# Substitutions in a nanobody against a DUF7674 domain

A phenylalanine on a loop, just past a helical stretch of leucines and acidic residues, marks the binding site on this DUF7674 domain-containing protein from Planctomycetia. All structures and binding effects here are model predictions, not experimental findings.

Target sequence: MSAGREEFLSRLAANFPDVVAGFGPYSAGLLHCEVGDFRQATERAMDNGRLWEAERHFRLVAELLAVAGPELRNALEISYLEDLALGEFTPRGTEPCGSGCHGN

Starting nanobody (VHH): QVQLVESGGGLVQAGGSLRLSCGASGTTDGIFLVGWYRQASGKQRELVASIGISGGTRYADSVKGRFTISRDNAKNTVYLQMNSLKPEDTAVYYCKAFQILGWRLVDYWGQGTQVTVSS

The two are predicted to dock like this:
């Protein structure tokens, strides 16, 4: 059985409950927004020098990608990996998720 | 380890076309994004176009409708088709690849290829 939104949220809550608690008020139910909020938590960890925490985030993403169904894979590739990579050169992490979520 | 090699640059008249290639070799598993960047003399390097592992593309506003990024997975090559070239497109063009390797995010740059558009 491939992993979807429910598995993503379950594993995120189990491993990083503070990340889930910090989701934006309009992210619930919008997978790309929820994944984007996770990416922003990773960006904050990196910006604050908590590289071991960012490493744990990356490990979860890699594990999920190994089993992800199409919708979760798309969200992780676009709203996590690509946006993280592009944010280094085009800083997008300062905009609210509700104004610019992918796929919604 | 990934090595990126750009090719296809050159001198072209305004209104003309060029096709850049970015060939990747080495351990390419985990590459999830390839982007073309350019740097004009005296300016900062800027993103021109990118293509993700699922085929999604992004373009800078200055090149939308004129440039097309594409990928040939069998050849491990990403292309930038540049049409309707303007003198303002003159720059060194670089490809960049992003790879997730285990739990690490790493990136690689090519050495660049010069594009010169004469009026």
């Amino acid at each position: 059985m491939s992993a979807g939104r429910e598995e993503f949220l379950s594993r995120l809550a189990a491993n990083f409950p503070d990340v889930v608690a910090g989701f934006g008020p309009y992210s619930a139910g919008l997978l790309h927004c929820e994944v984007g909020d996770f990416r922003q938590a990773t960006e904050r960890a990196m910006d604050n020098g908590r590289l071991w925490e960012a490493e744990r985030h990356f490990r979860l993403v890699a594990e999920l990608l190994a089993v992800a169904g199409p919708e979760l894979r798309n969200a992780l590739e676009i709203s996590y990996l690509e946006d993280l990579a592009l944010g280094e050169f085009t800083p997008r992490g300062t905009e609210p998720c509700g104004s610019g979520c992918h796929g919604n | 380890q990934v090595q990126l090699v750009e090719s296809g640059g050159g001198l072209v008249q305004a209104g003309g076309s060029l096709r850049l290639s970015c060939g990747a070799s080495g351990t390419t598993d985990g590459i999830f994004l390839v982007g073309w960047y350019r740097q004009a003399s005296g300016k900062q390097r800027e993103l021109v176009a990118s293509i993700g592992i699922s085929g999604g593309t992004r373009y800078a506003d200055s090149v939308k409708g004129r440039f097309t990024i594409s990928r040939d997975n069998a050849k491990n090559t990403v292309y930038l088709q540049m049409n309707s070239l303007k003198p303002e497109d003159t720059a060194v063009y670089y490809c960049k690849a992003f790879q997730i390797l285990g739990w690490r995010l790493v990136d690689y740059w090519g050495q660049g290829t010069q594009v010169t558009v004469s009026s």

Numbering runs sequentially along each chain, without an antibody scheme. Every substitution is in the binder, and each round is compared with the parent sequence, the best design so far.

## Round 1: F32->V

The F32->V variant seemingly has lower predicted affinity than the parent sequence. In CDR1, F32 rests against target L81, E82 and A85, whereas the valine variant cannot be placed reliably. This parent may rely on the ring's reach.

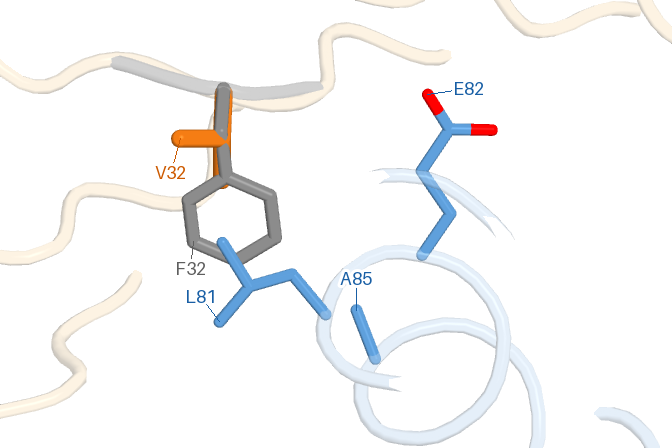
F32->V overlaid on the parent pose near target L81, E82 and A85, with the old side chain gray, the new one orange and target residues blue. Dashes in these pictures mark polar contacts in a single prediction; a bond that most other predictions lack is treated as absent in the text.

## Round 2: R58->Q

For R58->Q, the result is a loss of predicted binding. Binder R58, in CDR2, forms salt bridges with target E82 and D83 and touches L86, though it lies near the like-charged R92. Neutral glutamine cannot form salt bridges, which may explain its uncertain pose.

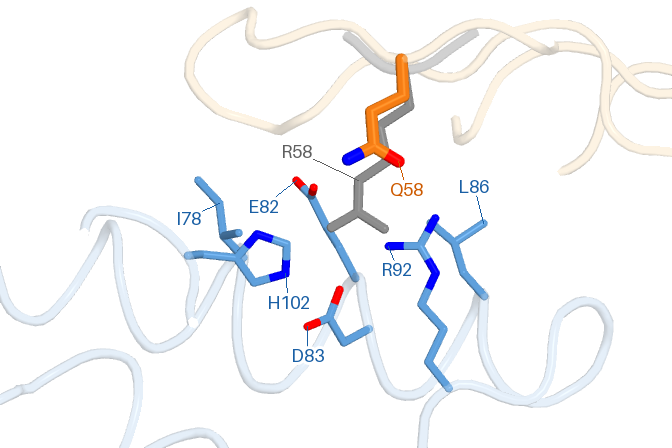
R58->Q overlaid on the parent pose near target E82, D83, L86 and R92.

## Round 3: S54->T + F98->L

If we introduce S54->T + F98->L, we see looser modelled binding. S54 in CDR2 hydrogen-bonds to target E77, and F98 in CDR3 meets target A85 and F89. The variant has no dependable pose, and either the added methyl or the lost ring could be responsible.

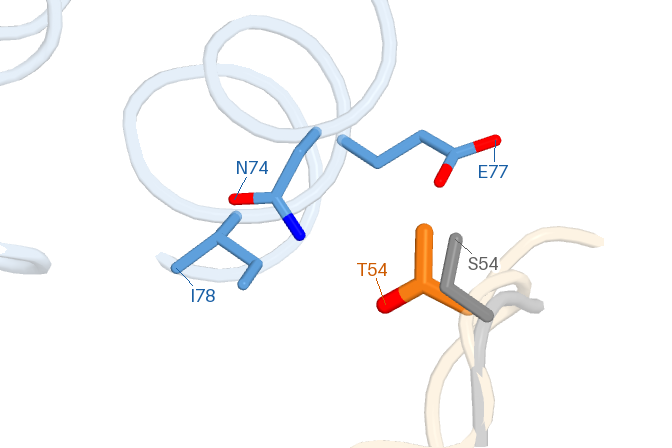
S54->T overlaid on the parent pose near target N74, E77 and I78.

## Round 4: F98->Y + I100->K

With F98->Y + I100->K, computed affinity falls. F98 gains a hydroxyl, while a charge replaces the CDR3 isoleucine that touches target L81. Lysine may suit that nonpolar surface poorly, but the pose is unresolved and neither substitution is isolated.

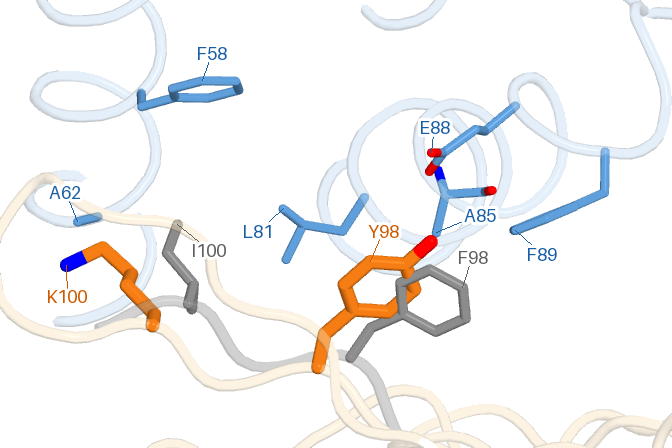
F98->Y + I100->K overlaid on the parent pose near target L81, A85 and F89.

## Round 5: F32->L

Predicted affinity appears lower for F32->L, and no reliable pose emerges. Leucine keeps the hydrophobic character, so this parent's contact with target L81, E82 and A85 may depend on the ring's shape.

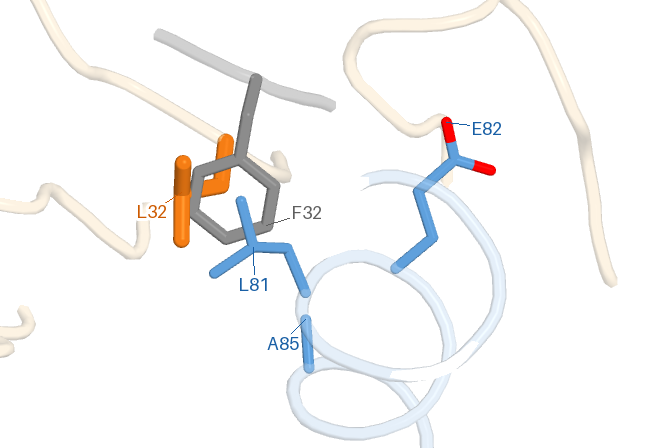
F32->L beside target L81, E82 and A85.

## Round 6: F32->Y + R58->S

F32->Y + R58->S gives a loss in modelled binding. Tyrosine retains the ring, but serine cannot replace the salt bridges to target E82 and D83. That echoes round 2, although the uncertain placement leaves either substitution suspect.

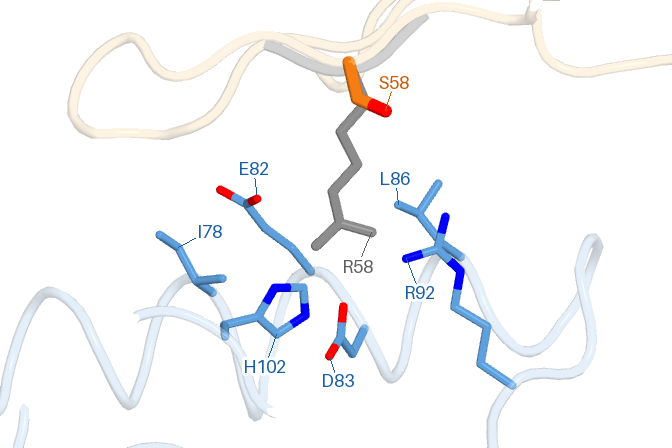
R58->S overlaid on the parent pose near target E82, D83 and L86.

## Round 7: L33->Y

Introducing L33->Y loosens predicted binding. L33 in CDR1 fits against target E82 and L86. The tyrosine variant finds no convincing pose, perhaps because its ring needs more room.

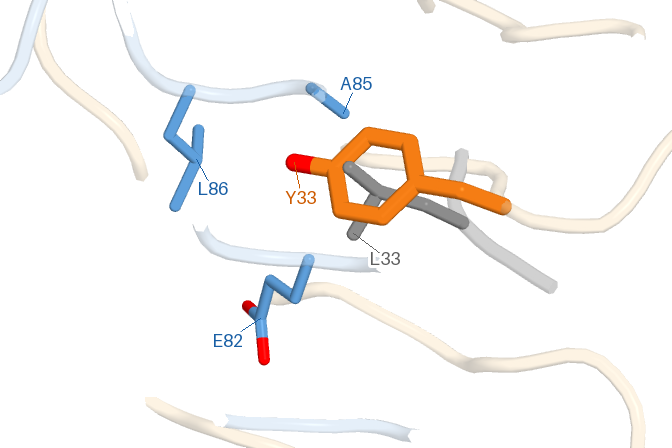
L33->Y beside target E82, A85 and L86.

## Round 8: L33->R + D107->R

Through L33->R + D107->R, expected affinity drops. D107 in CDR3 lies near target E88, so reversing its charge could relieve repulsion, but the other arginine replaces a leucine touching target L86. Without a trustworthy pose, the two effects cannot be separated.

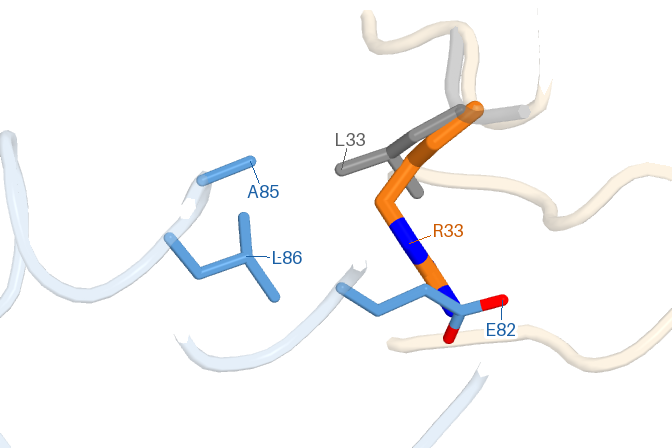
L33->R overlaid on the parent pose near target E82, A85 and L86.

## Round 9: R58->K + F98->D

The R58->K + F98->D variant seemingly has higher predicted affinity. Binder K58 keeps the contact with target L86, losing both the salt bridges and the proximity to R92. D98 touches target A85 but not F89, and binder L105 now reaches target F58.

Reduced repulsion or better seating of CDR3 could contribute, but the contacts do not clearly explain the gain. Both substitutions enter the parent sequence, with neither credited alone.

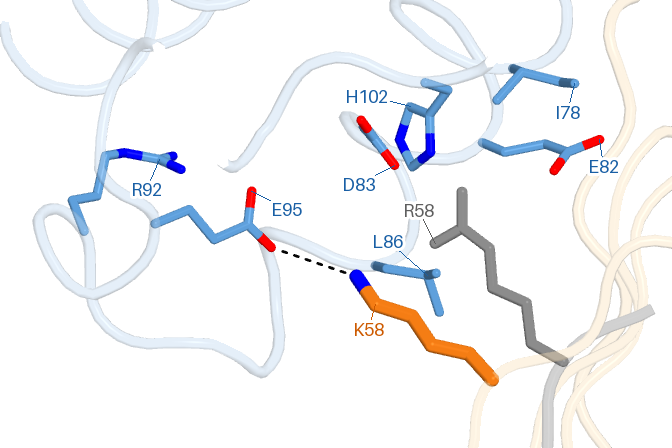
R58->K beside target E82, D83, L86 and R92.

## Round 10: S50->R

For S50->R, the result is a large loss of predicted binding. S50 in CDR2 only grazes target L86. A long, charged arginine may not fit there, and the variant's placement becomes uncertain.

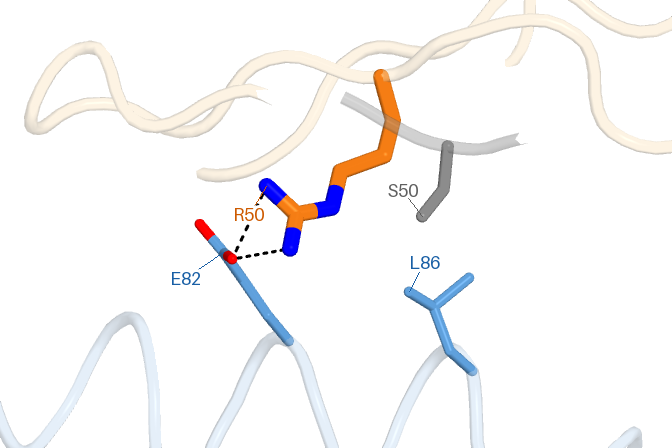
S50->R beside target E82 and L86.

## Round 11: W103->F

If we introduce W103->F, modelled binding holds about steady. W103 in CDR3 lies against target E55 and R59, while phenylalanine keeps only R59. The E55 contact seems dispensable here, and the parent retains tryptophan.

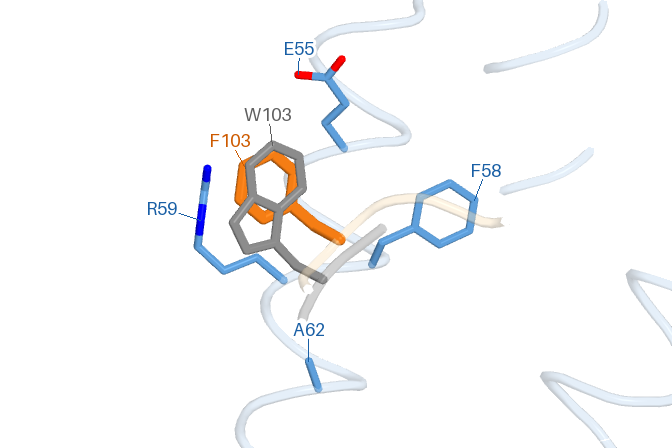
W103->F beside target E55, F58, R59 and A62.

## Round 12: I100->Y

With I100->Y, computed affinity rises sharply. Isoleucine touches only target L81, whereas tyrosine also meets target F58, V61 and A62 and hydrogen-bonds to the backbone of F58 and A62. Binder G102 adds a backbone-to-backbone hydrogen bond with target R59.

The ring probably fills a hydrophobic recess between helices, with its hydroxyl fixing it in place. Y100 joins the parent sequence.

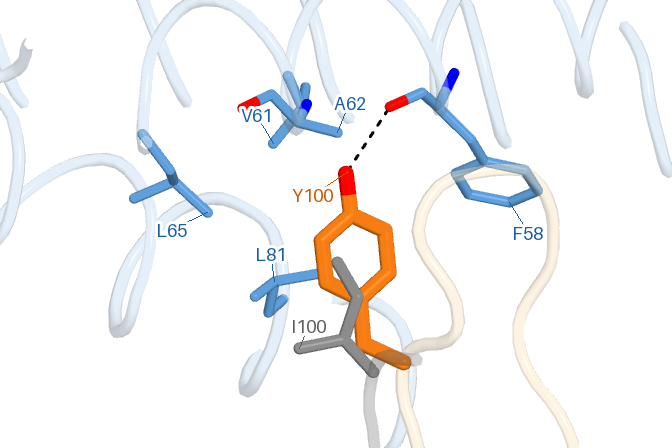
I100->Y beside target F58, V61, A62, L65 and L81.

## Round 13: G102->N + W103->F

Predicted affinity appears lower for G102->N + W103->F. N102 loses the backbone bond to target R59 and makes no lasting contact. F103 touches target R59 and A62 in place of E55 and R59, and binder K58 gains a salt bridge with target D83.

Since W103->F was neutral in an earlier parent, losing glycine's flexibility is the likelier cause, though it is not isolated.

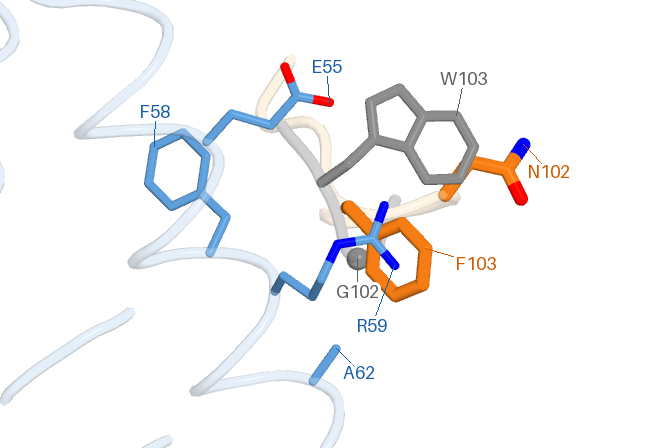
G102->N + W103->F beside target E55, F58, R59 and A62.

## Round 14: F32->V

F32->V now gives a gain in modelled binding and is carried forward. Valine keeps target L81 and gives up E82 and A85, while binder L33 and L105 both pick up A85.

The same substitution lost ground in round 1. With Y100 presumably anchoring the interface, a smaller residue may now let its neighbours settle closer.

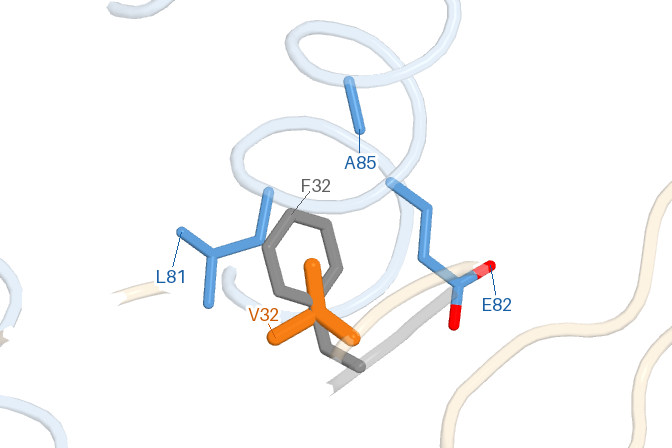
F32->V beside target L81, E82 and A85.

## Round 15: K58->R

Introducing K58->R makes predicted binding much looser. In this parent, binder K58 forms a salt bridge with target D83 and touches L86. With arginine the pose shifts, and the side chain instead meets target N48 and hydrogen-bonds to its backbone. The charge is unchanged, so side-chain shape probably matters in this setting.

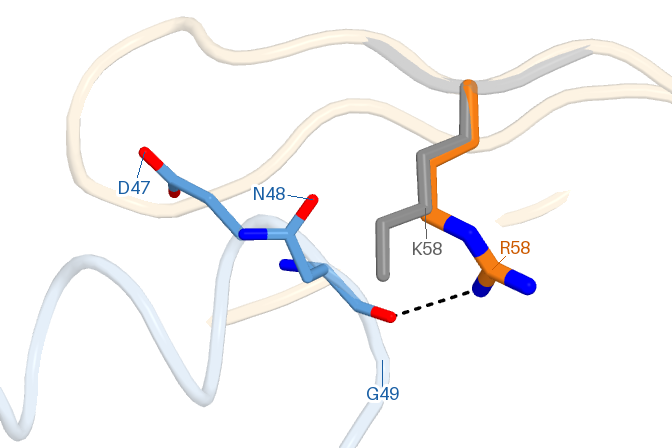
K58->R near target D47, N48 and G49, with the parent overlaid on the variant's pose.

## Round 16: Y100->I

Through Y100->I, expected affinity falls steeply, and no reliable pose remains. Isoleucine lacks both the hydroxyl that bonds to the backbone of target F58 and A62 and the broad ring. This supports tyrosine's role as an anchor.

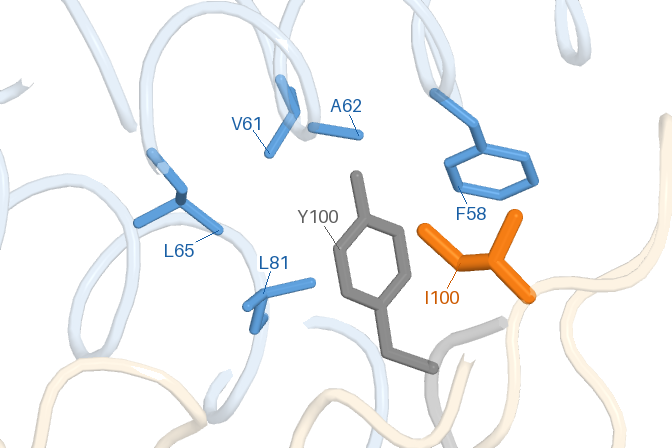
Y100->I beside target F58, V61, A62 and L81.

## Round 17: G52->L

The G52->L variant seemingly has far lower predicted affinity. G52 in CDR2 just brushes target E82, and leucine presses against it. Binder K58 gains packing and a salt bridge with E82, and binder W109 meets target F89.

However, binder V32, L33 and L47 lose target L81, A85 and F89, respectively. The added bulk may pry these hydrophobic contacts apart.

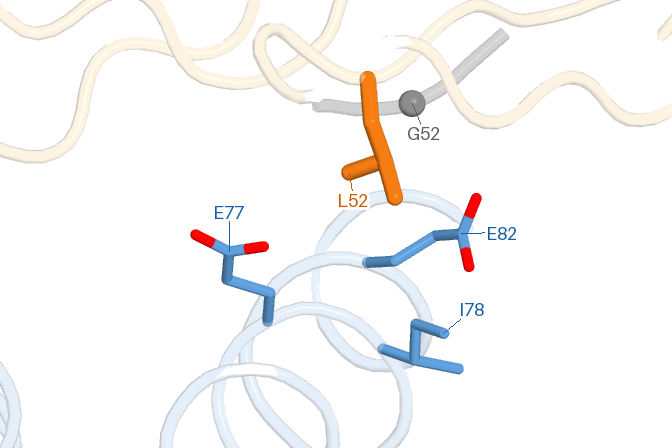
G52->L beside target E77, I78 and E82.

## What the target wants from a binder

The best design is the round 14 variant, carrying F32->V + R58->K + F98->D + I100->Y. It has a confidently modelled interface and far better predicted binding than the start.

Final sequence: QVQLVESGGGLVQAGGSLRLSCGASGTTDGIVLVGWYRQASGKQRELVASIGISGGTKYADSVKGRFTISRDNAKNTVYLQMNSLKPEDTAVYYCKADQYLGWRLVDYWGQGTQVTVSS

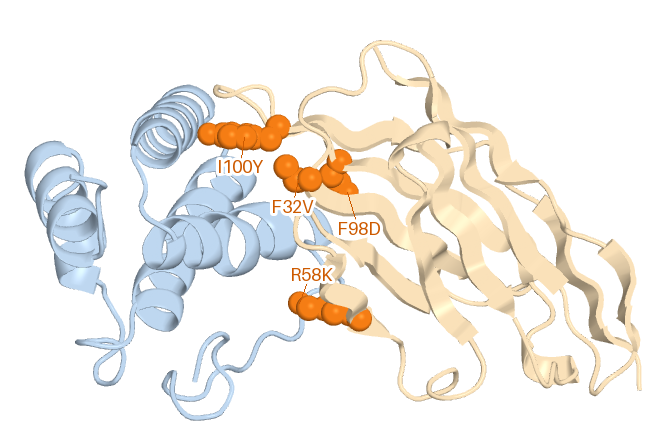
The final complex, with the target pale blue, the binder pale orange and side chains that differ from the start as orange spheres.

Above all, the predictions favor tyrosine at binder position 100, reaching target F58, V61, A62 and L81 with both packing and backbone hydrogen bonds. Nearby, they favor glycine at binder 102 and an aromatic at 103 against target R59.

The target's L81 to F89 stretch is covered largely by hydrophobic binder residues: V32, L33, L105, and framework Y37 and L47. Valine at 32 is favored only in the later parent. At binder 58, lysine is preferred in the final setting, pairing with target D83, while D98, whose separate effect is unknown, touches target A85.

The predictions argue against bulky residues at binder 50 and 52, tyrosine at 33, and neutral replacements at 58. A substitution's effect can reverse as the parent changes, and an added salt bridge need not make up for lost hydrophobic packing.